Scientist: The target is a PorT family protein from Bacteroidota, with this sequence: MKKTILLVAIALIGFNANAQSVDFGVKAGVNFASVSGDDTDDLKSRTGFHFGVTAGLAVSDNFSVQSGLIYSQQGAEYEASEGYDGSYKLDYLNIPVMARFQVGDGFSVEAGPQIGFLLSANEEYSSDGDSGEEDIKDFIKSTDIAVGVGVNYAMASGLNIGARYNLGVSEIFEENSGKNQNAVFQVSIGYVFGKGGGSGD

The starting minibinder is: EERKKSLSPFYAASEPGEGEFPFGRWRVERLSDDRVLIKLESKKVSMSLEAPVENAVKALMELYKAFLQALKAAKAQ

The two are predicted to dock like this:
Amino acid sequence: MKKTILLVAIALIGFNANAQSVDFGVKAGVNFASVSGDDTDDLKSRTGFHFGVTAGLAVSDNFSVQSGLIYSQQGAEYEASEGYDGSYKLDYLNIPVMARFQVGDGFSVEAGPQIGFLLSANEEYSSDGDSGEEDIKDFIKSTDIAVGVGVNYAMASGLNIGARYNLGVSEIFEENSGKNQNAVFQVSIGYVFGKGGGSGD
Amino acid sequence: EERKKSLSPFYAASEPGEGEFPFGRWRVERLSDDRVLIKLESKKVSMSLEAPVENAVKALMELYKAFLQALKAAKAQ
């Protein structure tokens, strides 16, 4: 009886401390997305956007876990060819789980896994006044696994800026003899909301 | 004659030749002074189209669209 009550009390205290340490925010930025691996000699980066919501859990004074739900425009473009332009547009909903370590005043480094869910996939092409767009979602794996590394600078106001490199470790194409992964460099601006300042004490 | 490799036949098939892409392989042959034969094939689907040289890119666009639709149908079985 007494041990059970104590365990419940400890769990309730721990839950309350964790809830008080969660920071919510938003971020948006630019992607320089590419496809690496086999048969990519004629590809270059696609410039795109990402945006979404963030959640940070402070674990200690200098360590946090950062996650979010981030819409991300990825894929690649073809290098300019005589009379031909094209792109792969692969758009994901990404859930990163980053270990973030503060290494200076406001400055942090981070690394961690990311899972992405394919929202849409299109191949666009044009040549001399003719153009086309094909829905290729059935040929792209619905899940993307990546490892990210990055840096973040957070200001006292709640504003932050960051850069992250997400290196895909899973195959992009459903049925392909080659091996191709997403590779995405991101630059972001974010804002972390106050934890109750605006809602009253 | 160097084989072109690309993630898309549109980028590589501007001239006679052959190559591979993630969804299959392509081949463009010149049949005569003014006609070409365009082929797209995979393990499950093979398609070809003969077209005038001046329409070769448009013909490839139409064939690619049909090829992807056939691949989708074969995948659903």

Colleague: All structures and binding effects here are computed, so however plausible they seem, none is a measurement.

Scientist: Binder K44 sits in a loop and makes no lasting contact with the target. What does K44D do?

Colleague: It is predicted to be beneficial, and this mutant becomes the reference, the design on which further swaps are made. D44 has no lasting contact either. In the binder's helix, Q69 gains a hydrogen bond to target E134 as K65 stops packing there, and K75 meets target D138. These shifts don't clearly explain the gain.

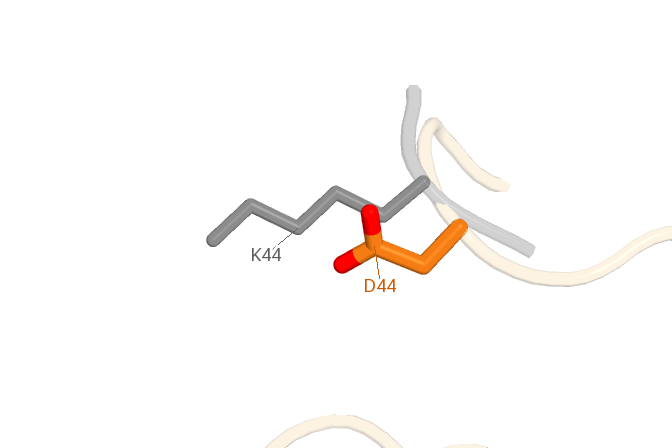
Binder swap K44D, with the old side chain gray and the new one orange; target residues, blue in close-ups, are too distant to appear here. Dashes in these pictures mark polar contacts in a single prediction; the text counts only contacts that most of the models share.

Scientist: What about L60N, E62A and L68M in the helix? Of these, only L68 touches the target, at E134.

Colleague: Together they are expected to help, and all join the reference. N60 hydrogen-bonds to target Y84, M68 lies against target E134 and F139, and A62 stays free. Binder A13 and S14 also gain hydrogen bonds to target E82. An added polar contact and methionine's flexible reach may both contribute.

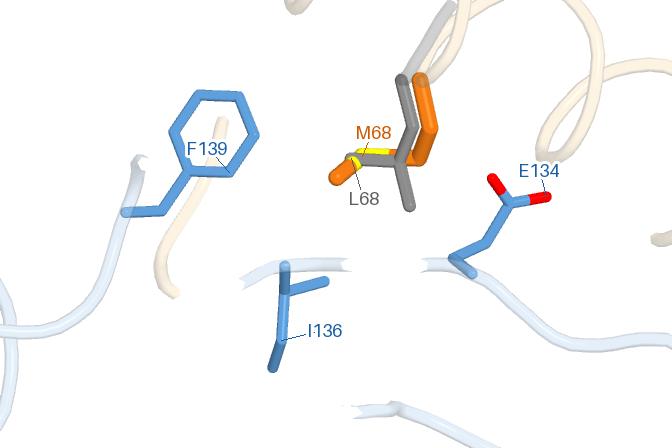
L68M with target E134, I136 and F139.

Scientist: Next come S6G, Y64E and M68F. Loop residue S6 hydrogen-bonds to target D42, Y64 bonds to target E123 and rests against Y125, and M68 covers target E134 and F139.

Colleague: This mutant is far less likely to bind, by the model, and cannot be placed reliably on the target. Y64E probably trades useful ring packing for repulsion from target E123, though a looser loop or the rigid F68 could also matter.

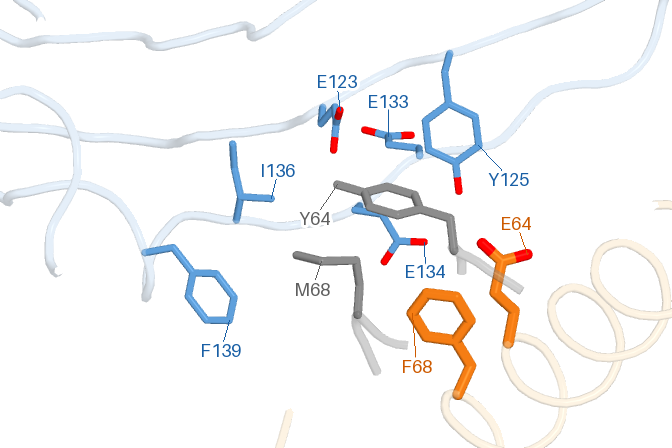
Y64E and M68F laid onto the reference's pose, with target E123, Y125, E134 and F139.

Scientist: And A12H, P22Y and M61N? In the loops, A12 grazes target E82 and P22 touches target F173. On the helix, M61 nestles among target Y84, Y125, S126, D130 and S131.

Colleague: The combination is expected to hurt, so the reference stands. H12 leans on target E82, and Y22 adds hydrogen bonds to the target backbone at E174 and E175, but binder F23 loses target F173. N61 keeps the target tyrosines and bonds to D130, yet no longer reaches S126 or S131. The new bonds may not repay the lost packing.

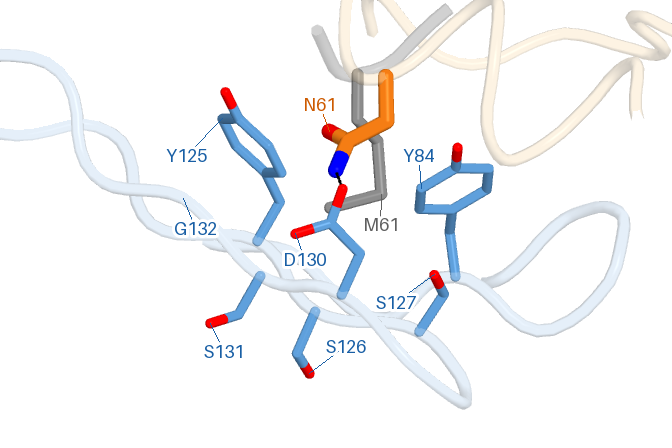
M61N with target Y84, Y125, S126, D130 and S131.

Scientist: How about K5S, S14A and M61K? Loop residue K5 lies against target D39, S14 hydrogen-bonds to target E82, and M61 occupies that same tyrosine patch.

Colleague: They are predicted to be strongly deleterious, with no dependable bound structure. A14 cannot make a side-chain hydrogen bond, and K61 brings a charge where methionine packs. Either could be costly, as could shortening K5.

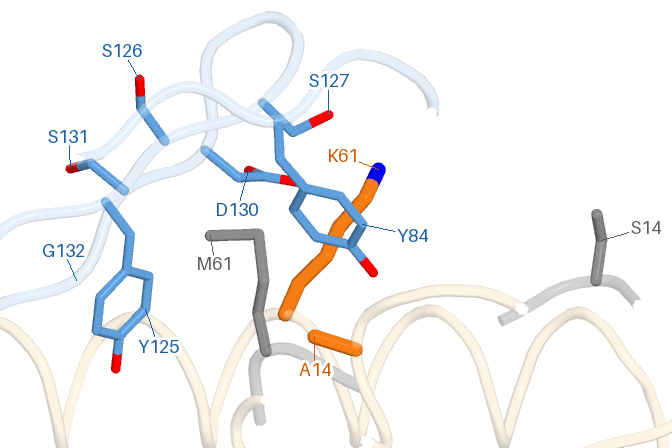
M61K and S14A laid onto the reference's pose, with target Y84, Y125, S126 and D130.

Scientist: Consider L7T, A12K and K72Y. Loop residue L7 packs against target L43, F173 and N180, while its backbone bonds to target D39 and Y88. A12 brushes target E82. Helix residue K72 forms a salt bridge with target E134 and contacts target D135 and F139.

Colleague: By the model, this one is less likely to bind. T7 hydrogen-bonds to target D42 but leaves leucine's packing partners, and K12 still only brushes target E82. Y72 rests on target D138 and F139 without the salt bridge, while binder V57 and M61 lose their packing with target Y84. Reduced nonpolar contact and the missing charge pair are plausible causes.

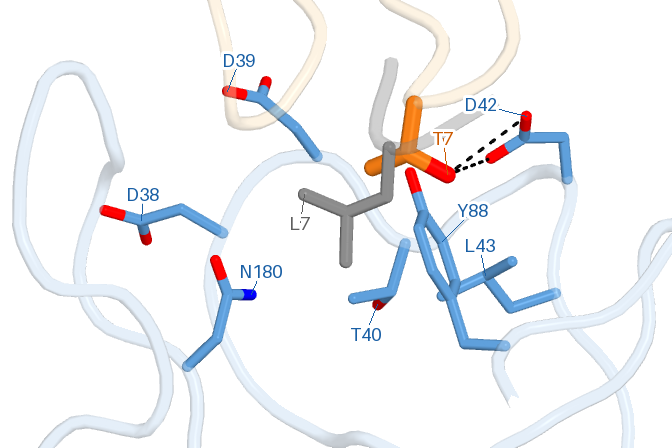
L7T with target D39, D42, L43, Y88 and N180.

Scientist: What happens with S8A, F10P and Y11S, all in that loop? S8 touches target Y78, F10 sits against target Y84 and Y125, and Y11 has no stable partner.

Colleague: They are expected to hurt badly, and the binder's position becomes uncertain. Proline removes both an aromatic ring and a backbone NH and restricts the loop's shape, making F10P a reasonable suspect, though it isn't tested alone.

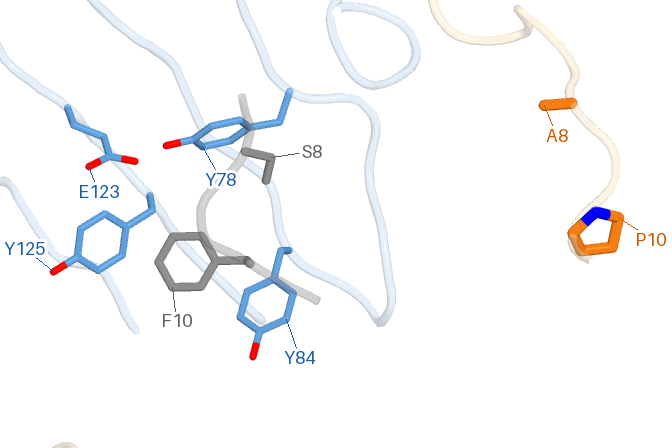
F10P and S8A laid onto the reference's pose, with target Y78, Y84, E123 and Y125.

Scientist: Then K5D, L7E and M61L? K5 and L7 both contact target D39, L7 also packs with target L43, F173 and N180, and M61 spans the patch around target Y125.

Colleague: That set is predicted to be deleterious. D5 loses contact, while E7 bonds to target N180 but puts its negative charge near target D39. L61 packs only with target Y125 and D130, although its backbone bonds to target Y84. Repulsion from the acidic target loop and a poorer fit for branched leucine may both count.

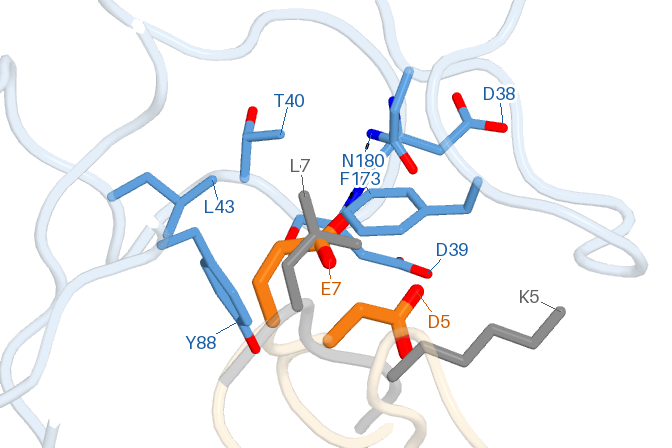
L7E and K5D with target D38, D39, T40, L43 and N180.

Scientist: What of Y11R, Y64H and K75R? Y11 lacks a stable partner, Y64 contacts target E123 and Y125, and K75, late in the helix, touches target D138 and F139 and pairs with target E175.

Colleague: The model makes this mutant less likely to bind. R11 gains a salt bridge to target D42, H64 keeps tyrosine's partners, and R75 keeps target F139 and E175 but loses D138. Binder L7, F23 and M61 lose target N180, F173 and Y84, respectively. Those scattered losses may outweigh the new charge pair.

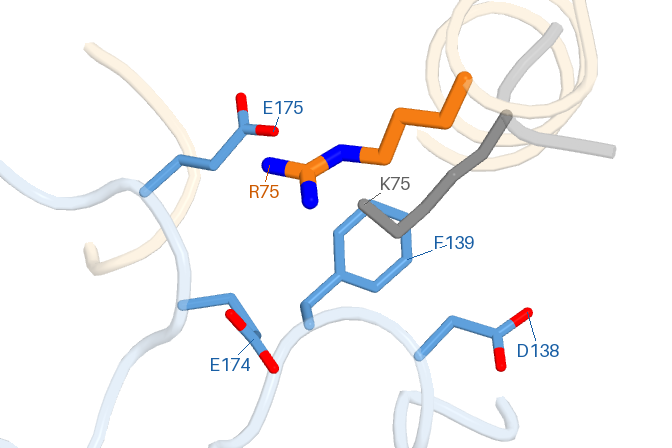
K75R with target D138, F139, E174 and E175.

Scientist: And P9N alone? That loop proline rests against target Y78.

Colleague: It is predicted to be roughly neutral, and the reference keeps P9. N9 only skims target Y78, Y88 and E123, suggesting that proline's packing isn't essential.

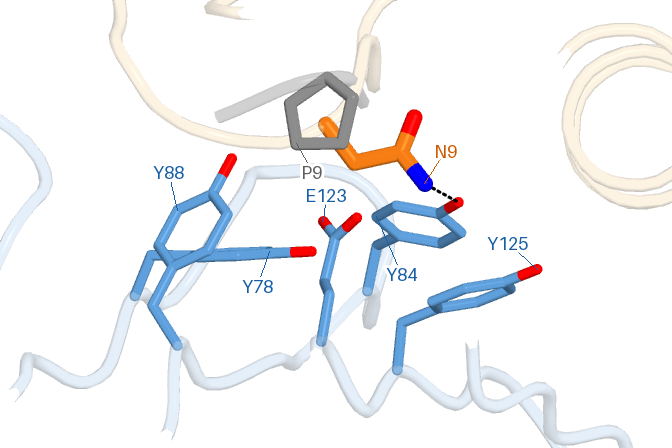
P9N with target Y78, Y88 and E123.

Scientist: How do A12D, M61D and K65N fare? A12 is at the edge of target E82, M61 lies on target Y84 and Y125, and helix residue K65 has a salt bridge to target E134.

Colleague: Binding becomes much less likely, by the model, and no trustworthy arrangement emerges. Every swap makes the binder more negative beside an acidic surface, so repulsion probably compounds the loss of methionine's packing and lysine's salt bridge.

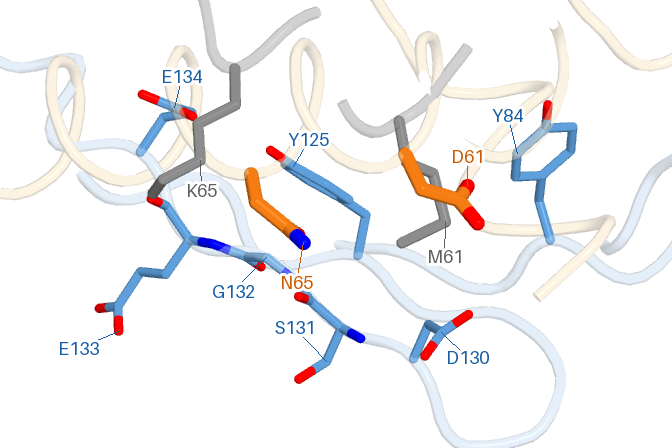
M61D and K65N laid onto the reference's pose, with target Y84, Y125, D130 and E134.

Scientist: Take Y11A, A13L and L40Y. The backbone of A13 bonds to target E82, while neither Y11 nor strand residue L40 holds a target contact.

Colleague: These are expected to help, and the mutant becomes the reference. A11 grazes target Y84, L13 keeps the backbone bond, and Y40 stays off the interface. Binder F10 gains packing with target Y78, and binder N60 with target Y84. A smaller residue 11 might let the loop settle closer, but the swaps' contributions can't be separated.

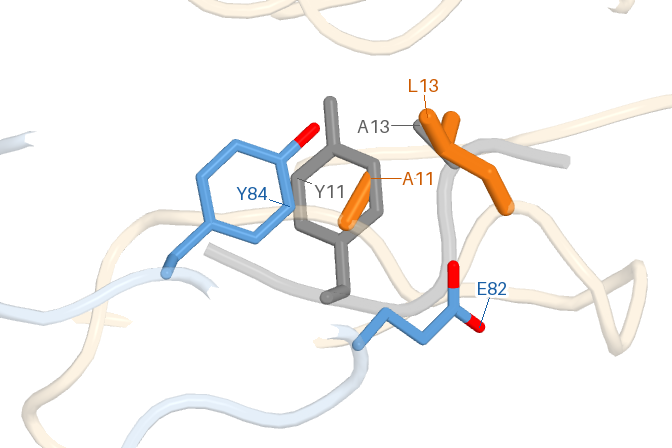
A13L and Y11A with target E82 and Y84.

Scientist: What about E20R, I38L and S48E, in the binder's strands? Only E20 contacts the target, through a hydrogen bond to S177.

Colleague: This mutant is more likely to bind, by the model, and takes over as the reference. R20 forms a salt bridge with target D39 and hydrogen-bonds to target N176, N180 and the D38 backbone. L38 and E48 make no lasting contact. Binder K4 now touches target D42, and K5 makes backbone bonds with target D41 and D42, although L7 loses target L43 and F173, and N60 its packing with target Y84. Arginine's charge and reach seem suited to this acidic loop, though the other swaps may contribute.

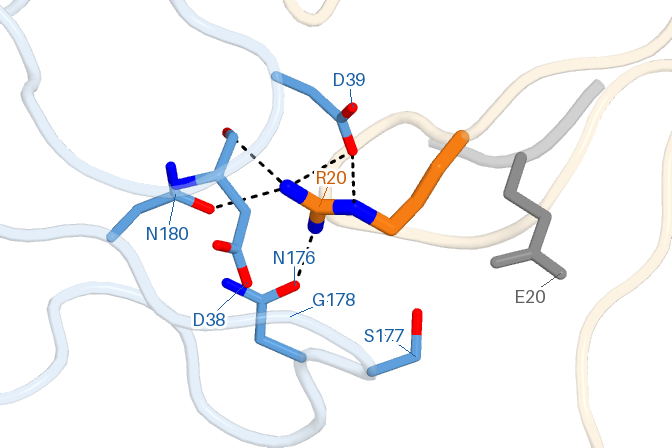
E20R with target D38, D39, N176, S177 and N180.

Scientist: And L7F, F10W and R20Q? L7 now touches target T40 and bonds through its backbone to target Y88. F10 sits among target Y78, Y84 and Y125, and R20 holds the network around target D39.

Colleague: The predicted effect is strongly deleterious. F7 packs more widely, including against target L43, Y88 and F173, and W10 retains the target tyrosines. But Q20 hardly reaches target D39, and binder K4 and K5 lose their newly gained contacts. Larger rings apparently don't compensate for loosening the hold on the acidic loop.

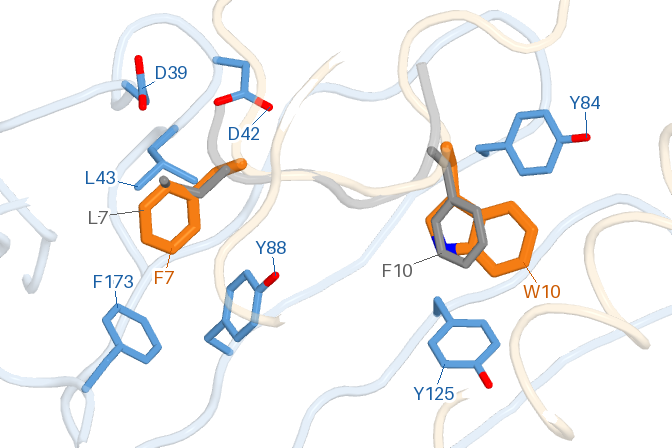
L7F and F10W with target D39, L43, Y84, Y88, Y125 and F173.

Scientist: What if R20Q comes with K4M and L71H? R20 pairs with target D39, loop residue K4 lies against target D42 and E79, and helix residue L71 touches target F139.

Colleague: That is expected to hurt greatly, leaving the reference unchanged. H71 still touches target F139, but M4 and Q20 have no stable partners. Binder S6 and L7 regain some contacts, while K5 loses its backbone bonds to target D41 and D42. Both R20Q mutants point to a role for arginine, although neither isolates it.

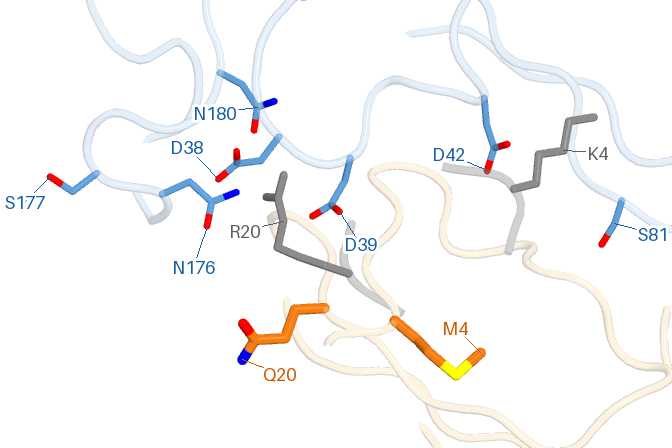
R20Q and K4M with target D38, D39, D42, N176 and N180.

Scientist: Which design comes out best overall?

Colleague: The reference carrying K44D, L60N, E62A, L68M, Y11A, A13L, L40Y, E20R, I38L and S48E. By the model, it is far more likely to bind than the start, and its interface is confidently predicted. Its sequence is: EERKKSLSPFAALSEPGEGRFPFGRWRVERLSDDRVLLKYESKDVSMELEAPVENAVKANMALYKAFMQALKAAKAQ

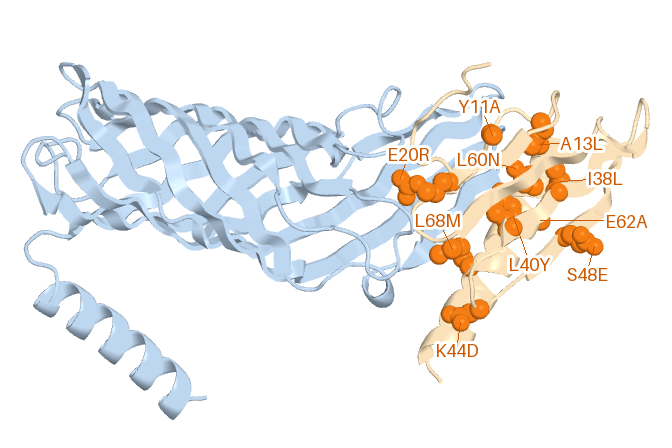
The whole final complex, with the target pale blue, the binder pale orange and side chains that differ from the start as orange spheres.

Scientist: So what does this target want from a binder?

Colleague: The predictions favor nonpolar packing against its aromatic residues, bordered by positive charges facing its acids. Binder F10 and M61 supply a ring and a long, flexible, uncharged side chain for target Y84 and Y125. Binder Y64 offers a ring to target Y125 and a hydrogen bond to target E123. Nonpolar P22, F23 and L71 together cover target Y88, F173 and F139.

Around these, the predictions favor binder R20, K4 and K5 along the target's D38 to D42 loop, with leucine at binder position 7, and helix lysines 65, 72 and 75 near target D130, E134 and D138. They argue against placing acids opposite those target acids, removing the positive charges, or replacing binder F10 or M61. Since most swaps come in groups, these preferences are inferences, and any new contact should be weighed against those lost elsewhere.